Researcher: The target is RimM, a ribosome maturation factor from Leptospirillum, possibly just one domain of it.

Target sequence: MEPRMTSESSENSVLVGRMGRPFGVRGFGRVVVLSDNPGRFVDDWGQTFLLAPSSRLTGRSRRLELEETAYKGDILLLKWRGVDSPEALREISGWDILWEGPDDWIPEDPEELRISDLIGMQVIDADSLQDVGKIVDFYERPGQDLLAIEAEGREVLCPFVEPLVPRIDRDKREVYVQWSIVGTSG

The starting design is a 68-residue minibinder: SRRRYVILEVPGDDEEAALEFLRIVREEGLPAAYVDGPNYAILAPRENLPAYKRAWRRFEREFLRRRR

Computed backbone of the complex, before any changes:
């Protein structure tokens, strides 16, 4: 059996996209995004990526600096430094785009929490450590979400921001709230 | 329509580093809530992840690099 692809043992080589067809006359190309990192390409201007044919059997590769990112509708377009024509872009069409830089702080498949996952959690007063209520709902608002807390037969709304919600313990299903502030807002 | 939050471990091997990163996050105006764990973690709205990546790049450039 053929040995694994040349980039397999590189440790930090991560498949993040695939070059498609040329777009326009300046050397942009369409890209199939294969990364779950929403910052990939958008905030990576000036970074160098490894581009290589998907087969890897030829051993060909190019390291290219990302020069510009653009969109046509939902289609991502990338411009690589030194790739300045549709003919030049076509030479890398169908190639994989690999990230070899430092590990991103934001992983490729980050763990998520939906605000609805908080429903049913106990609410603890951050200062007294007493149980004060339970999260029963939420409301989405521009800029911040609101937690709906049922306490003593009434609904109390708490902005979902660090000063008012300093801690969430997912294992114990507890949400810590500055109740001296939030509990008197009702 | 349901806002999703990404759980991101606060970078840094010590309290000074973690607090500096959180200062940068607050200075950039990024909304966050905090989750206890083996390391500090933040909840970043998924739509804001590019801004959190820029905050991390700033932290790396201005703090971690100075330590080296």
């Amino acid at each position: 059996m053929e040995p694994r692809m040349t980039s397999e043992s590189s440790e930090n080589s991560v498949l993040v996209g695939r070059m498609g067809r040329p777009f326009g006359v300046r050397g942009f190309g369409r890209v199939v995004v294969l990364s779950d990192n929403p910052g990939r390409f958008v905030d990576d201007w000036g970074q160098t990526f490894l581009l290589a044919p998907s087969s890897r059997l030829t051993g060909r590769s190019r390291r290219l600096e990302l020069e510009e990112t653009a969109y046509k509708g939902d289609i991502l377009l990338l411009k690589w430094r030194g790739v300045d024509s549709p003919e030049a872009l076509r030479e890398i069409s169908g190639w994989d785009i690999l990230w070899e830089g430092p590990d991103d702080w934001i992983p490729e498949d980050p763990e998520e929490l939906r605000i609805s996952d908080l429903i049913g959690m106990q609410v603890i007063d951050a200062d007294s450590l007493q149980d004060v209520g339970k999260i029963v709902d939420f409301y989405e608002r521009p800029g911040q979400d609101l937690l709906a807390i049922e306490a003593e037969g009434r609904e109390v709304l708490c902005p979902f921001v660090e000063p008012l919600v300093p801690r969430i313990d997912r294992d114990k299903r507890e949400v810590y709230v500055q109740w001296s502030i939030v509990g008197t807002s009702g | 329509s349901r806002r999703r939050y990404v759980i991101l471990e606060v970078p840094g091997d010590d309290e000074e580093a973690a607090l500096e990163f959180l200062r940068i996050v607050r200075e950039e105006g990024l909304p966050a809530a905090y989750v206890d764990g083996p390391n500090y973690a933040i909840l970043a709205p998924r739509e804001n992840l590019p801004a959190y990546k820029r905050a991390w790049r700033r932290f790396e450039r201005e703090f971690l690099r100075r330590r080296r």

What is the site like?

Modeller: It is mostly loops, mixing acidic and basic side chains with hydrophobic ones. The binder's first strand pairs with the target backbone at Glu111 and Leu113, and a binder loop runs alongside the target's Ile168. Nothing here is measured: structures and outcomes alike come from computer prediction.

Researcher: The binder's Pro11, in the loop after that strand, rests against the target's Trp105. What does P11I do?

Modeller: It is predicted to be severely damaging, leaving no reliable placement for the binder. Proline may hold the loop in a shape that fits the tryptophan.

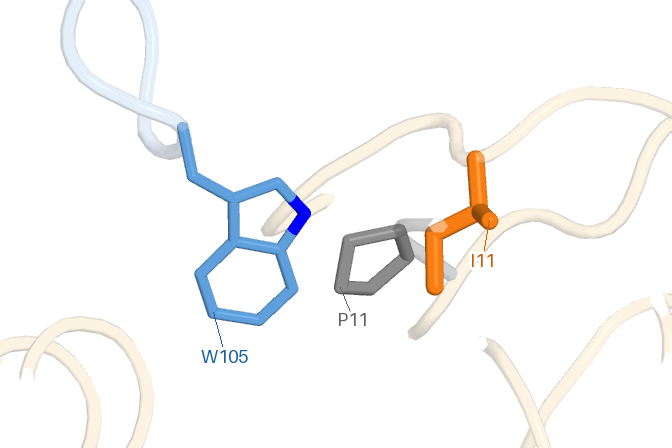
P11I overlaid on the earlier pose near Trp105, with the old side chain gray, the new one orange and target residues blue. These views use one predicted model apiece and draw its polar contacts as dashes; the text goes by what most predictions agree on, which may be fewer bonds.

Researcher: What about F21L with Y34R? Phe21, in the binder's first helix, touches the target's Trp105, and loop residue Tyr34 makes a backbone hydrogen bond to the target's Ile168.

Modeller: This variant ranks higher and becomes the working design. The pose shifts, and Leu21 has no consistent target contact here. Arg34 bonds through its backbone to the target's Pro166 as well as Ile168, and lies against Arg167 despite their like charges. The extended pairing may help, but neither substitution is assessed alone.

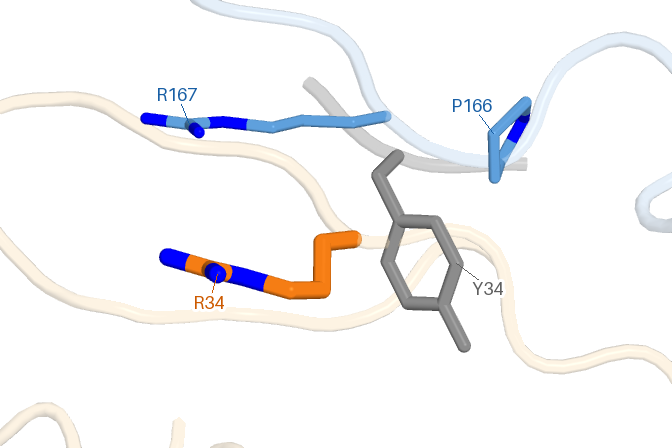
Y34R beside the target's Pro166 and Arg167, with the old binder overlaid on the new pose.

Researcher: Pro45, in the binder's second strand, makes no regular contact with the target. How does P45L fare?

Modeller: It is predicted to be advantageous and is carried forward. Leu45 also stays clear of the target, while the binder's Arg3 and Tyr5 gain contact with the target's Asp145 and Leu113, respectively. The benefit is presumably indirect, perhaps because leucine suits a strand better than proline.

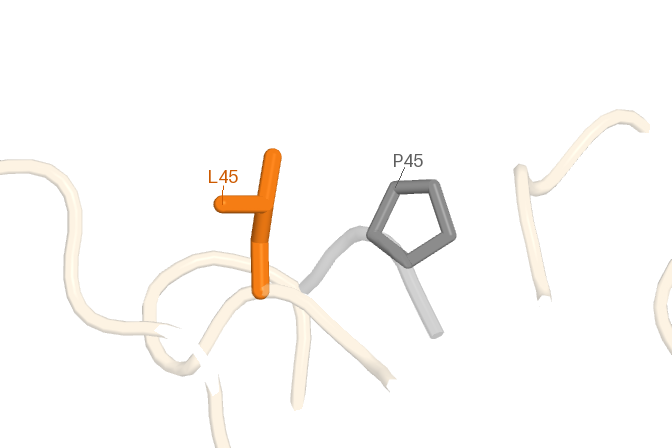
P45L, with no target residue near enough to draw.

Researcher: And L43P with L49I? The binder's Leu43, in that same strand, meets the target's Leu113 and Phe160, while Leu49, in the second helix, meets Ile106.

Modeller: The pair ranks far lower, with no dependable pose. Proline lacks the backbone hydrogen needed for strand pairing, and isoleucine branches close to the backbone, which helices favor less. Either could be responsible.

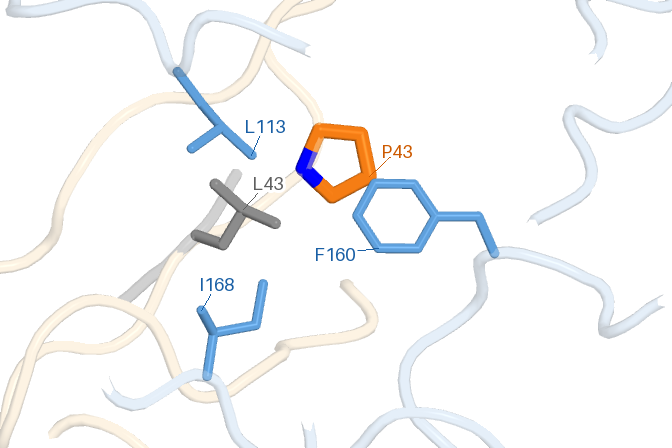
L43P overlaid on the earlier pose near the target's Leu113, Phe160 and Ile168.

Researcher: Ala32, in a binder loop, only grazes the target's Glu162. What happens with A32G?

Modeller: The substitution is predicted to be very damaging, and the docking becomes uncertain. So slight a contact hardly explains that. Glycine may loosen the loop leading into the backbone pairing at position 34.

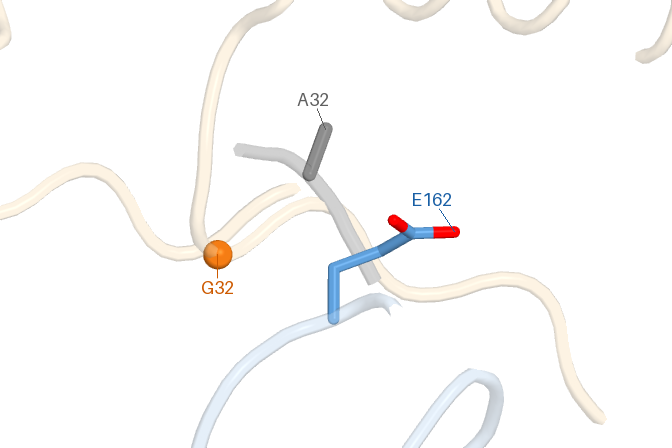
A32G overlaid on the earlier pose beside the target's Glu162.

Researcher: Consider S1R with R34E. The binder's terminal Ser1 brushes the target's Glu140, and Arg34 sits against Arg167, with backbone bonds to Pro166 and Ile168.

Modeller: Together they rank higher, giving a new working design. Arg1 finds no lasting partner, while Glu34 keeps the backbone bonds and the contact with Arg167. Removing a repulsion between positive charges is a plausible reason, though S1R may contribute. The binder's Asp36 loses its salt bridge to Arg167 and gains a hydrogen bond to the target's Arg170 backbone, and the binder's Val25 now reaches Trp105.

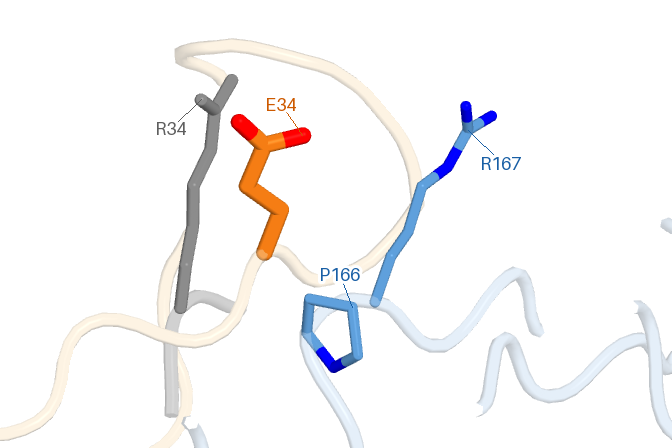
R34E beside the target's Pro166 and Arg167.

Researcher: Trp56, in the binder's second helix, lies against the target's Trp105. What of W56I?

Modeller: It ranks much lower. Ile56 still touches Trp105 and also reaches the target's Ile106, but the binder's Glu9 and Val25 lose their contacts with Trp105. The large ring probably shapes the pocket around that residue in a way isoleucine cannot.

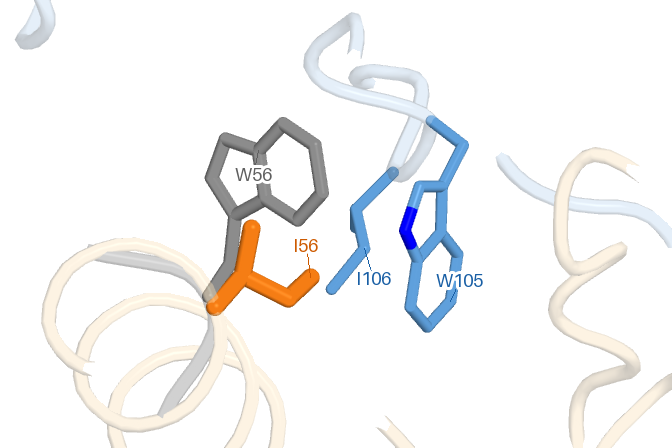
W56I near the target's Trp105 and Ile106, with the old binder overlaid on the new pose.

Researcher: How about E34I with R54V? The binder's Glu34 pairs with the target backbone beside Arg167, and Arg54, in the second helix, touches the target's Trp45.

Modeller: This combination is predicted to be damaging. Ile34 retains the backbone bonds and the Arg167 contact, whereas Val54 has no persistent target contact. The cost could come from losing a negative charge near Arg167, or from valine's poor fit to a helix.

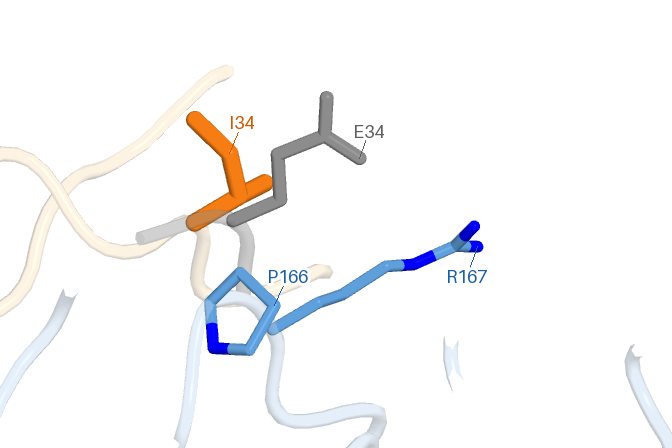
E34I beside the target's Pro166 and Arg167.

Researcher: Take V6L with K53M. Val6, in the binder's first strand, touches the target's Pro110. Lys53, in the second helix, forms salt bridges with the target's Asp44 and Asp104 and contacts Ile106.

Modeller: The variant ranks far lower and has no trustworthy pose. Methionine keeps roughly lysine's length but cannot form salt bridges, and leucine may crowd Pro110. Their effects cannot be separated.

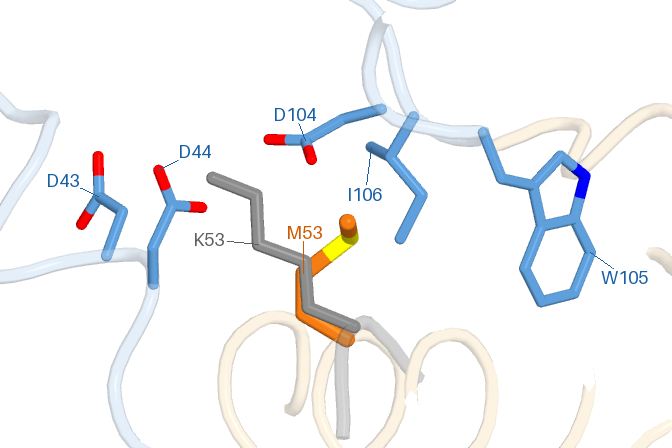
K53M overlaid on the earlier pose among target residues including Asp44, Asp104 and Ile106.

Researcher: What does R54W do, replacing the binder arginine that touches the target's Trp45?

Modeller: It is predicted to be tolerated, ranking about level, so the working design keeps Arg54. The pose shifts, and Trp54 settles against the target's Arg40 and Phe49. Those contacts may offset others lost at the target's Trp105 and Arg170. A positive charge seems dispensable here.

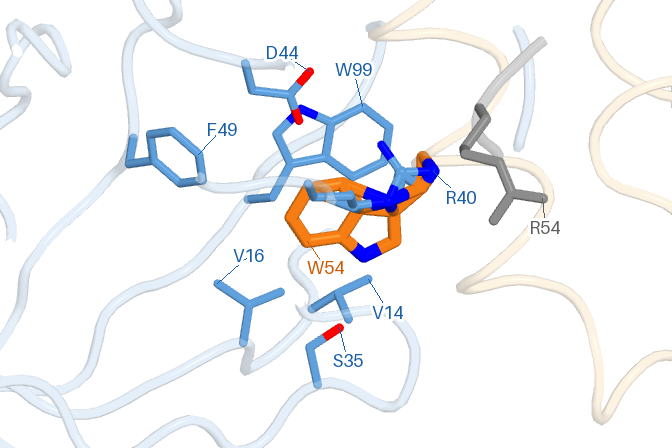
R54W among target residues including Arg40, Asp44 and Phe49.

Researcher: And L21E with A32Y? In the working design, the binder's Leu21 touches the target's Trp105, and the Ala32 backbone hydrogen-bonds to the target's Glu162.

Modeller: Heavy damage is predicted, with no clear binding arrangement. Glutamate would bring a charge into hydrophobic surroundings, and tyrosine may be too bulky for the loop. Either might be enough.

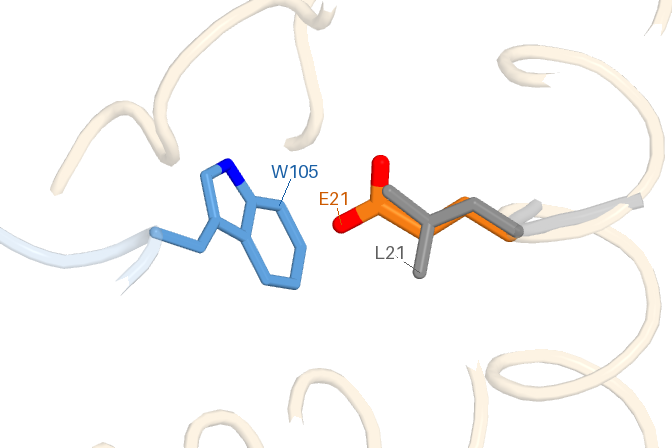
L21E overlaid on the earlier pose near the target's Trp105.

Researcher: What about E34M with L49G? The binder's Glu34 lies along the target's Pro166 to Ile168, and Leu49 rests against Ile106.

Modeller: They rank much lower. Met34 preserves the backbone bonds and the Arg167 contact, but Gly49 no longer holds onto the target, and the binder's Arg2, Arg3 and Arg4 each lose some contact. Glycine probably leaves a gap and weakens the helix, although the lost charge at position 34 may also count.

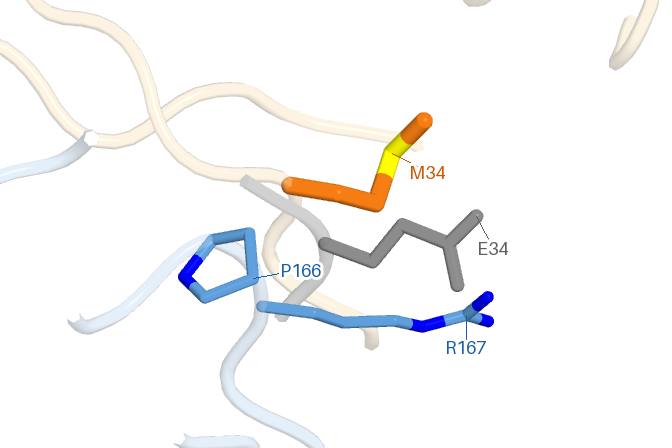
E34M beside the target's Pro166 and Arg167.

Researcher: Val25, in the binder's first helix, touches the target's Trp105. How does V25A compare?

Modeller: It is predicted to be strongly damaging. Ala25 falls short of the tryptophan, and the binder's Glu34 loses its contact with the target's Arg167. Valine's extra bulk likely fills out the pocket and supports the nearby fold.

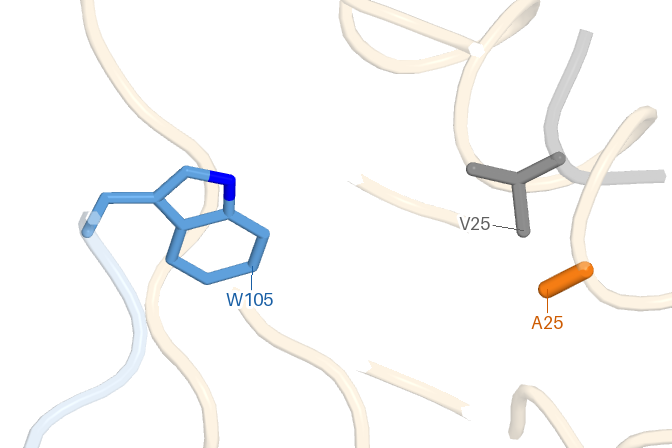
V25A near the target's Trp105.

Researcher: Suppose A32L comes with R68Q. The binder's Ala32 has its backbone bond to the target's Glu162, while Arg68, at the tail, has no stable target contact.

Modeller: That variant ranks far lower, without a credible pose. Suspicion falls on position 32, since glycine alone and tyrosine in a pair also fare badly. Alanine may balance small size with backbone restraint, but an effect of R68Q is not excluded.

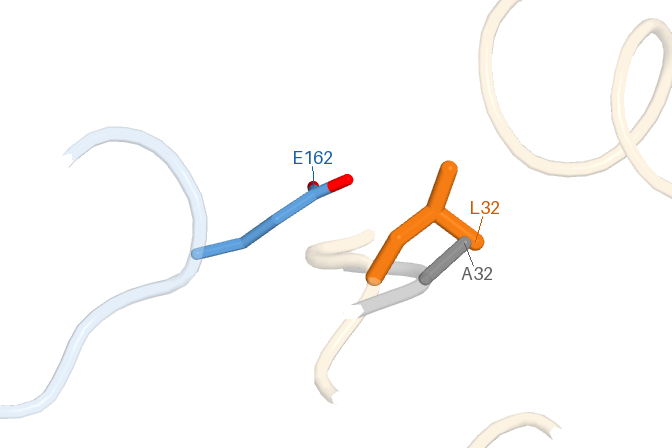
A32L overlaid on the earlier pose beside the target's Glu162.

Researcher: What happens with V35H and L49I? The binder's loop residue Val35 touches the target's Arg170, and Leu49 touches Ile106.

Modeller: The pair is predicted to be highly damaging, and the binder's position is unresolved. Histidine is larger and more polar than valine and may fit poorly there. L49I also appears in an earlier low-ranking pair, but never alone, so the cause stays open.

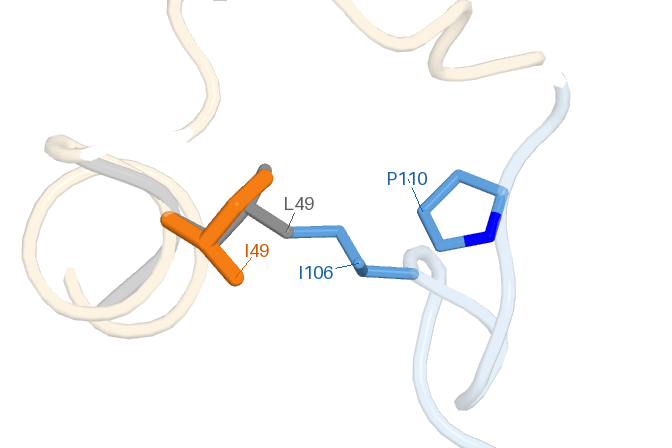
L49I overlaid on the earlier pose near the target's Ile106 and Pro110.

Researcher: Arg46, at the start of the binder's second helix, forms a salt bridge with the target's Asp109. What does R46F do?

Modeller: It ranks far lower, and no convincing pose emerges. Phenylalanine cannot replace the charge pairing, and a nonpolar ring probably suits this acidic target loop poorly.

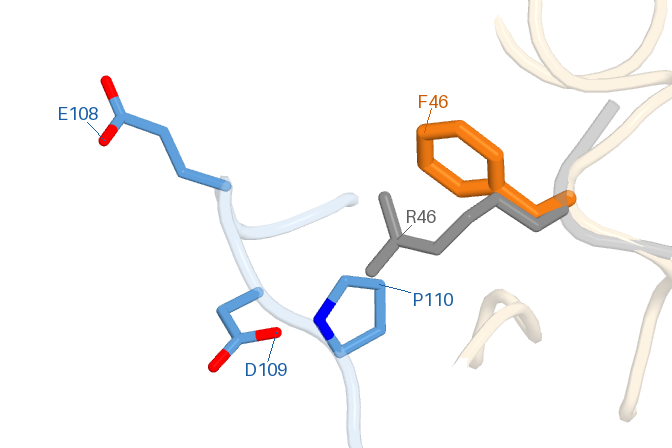
R46F overlaid on the earlier pose near the target's Glu108, Asp109 and Pro110.

Researcher: Which design is best overall?

Modeller: The working design carrying S1R, F21L, Y34E and P45L. It ranks far higher than the start and has a confidently predicted interface, though whether it really binds is unknown.

Final sequence: RRRRYVILEVPGDDEEAALELLRIVREEGLPAAEVDGPNYAILALRENLPAYKRAWRRFEREFLRRRR

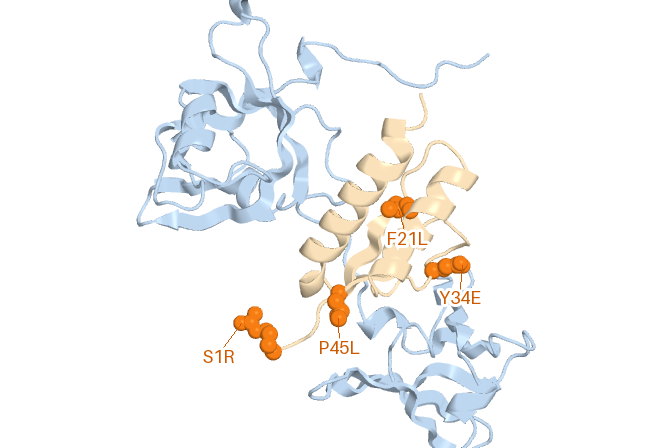
The final complex, with the target pale blue, the binder pale orange and side chains that differ from the start as orange spheres.

Researcher: So what does this target want from a binder?

Modeller: The predictions favor a well-filled hydrophobic pocket around the target's Trp105. The binder's Pro11, Val25 and Trp56 each suffer when replaced alone, and Leu8, Leu21, Ile42 and Tyr52 complete the lining. Nearby, the binder's Leu49 covers the target's Ile106 and Leu43 meets Leu113 and Phe160, though their importance rests on paired substitutions.

The modelled interface also uses backbone pairing, from the binder's Tyr5 and Ile7 to the target's Leu113 and Glu111, and from Glu34 and Asp36 to the target's Pro166 to Ile168 stretch. Alanine is preferred at binder position 32, leucine over proline at 45 and, less certainly, glutamate at 34 beside the target's Arg167.

Positive binder side chains suit the target's acidic loops: Arg46 at Asp109, and probably Lys53 at Asp44 and Asp104. Position 54 accepts arginine or tryptophan. The predictions argue against shrinking Val25 or Trp56, adding charge to the pocket, putting glycine or bulk at 32, and trading those salt bridges for nonpolar side chains.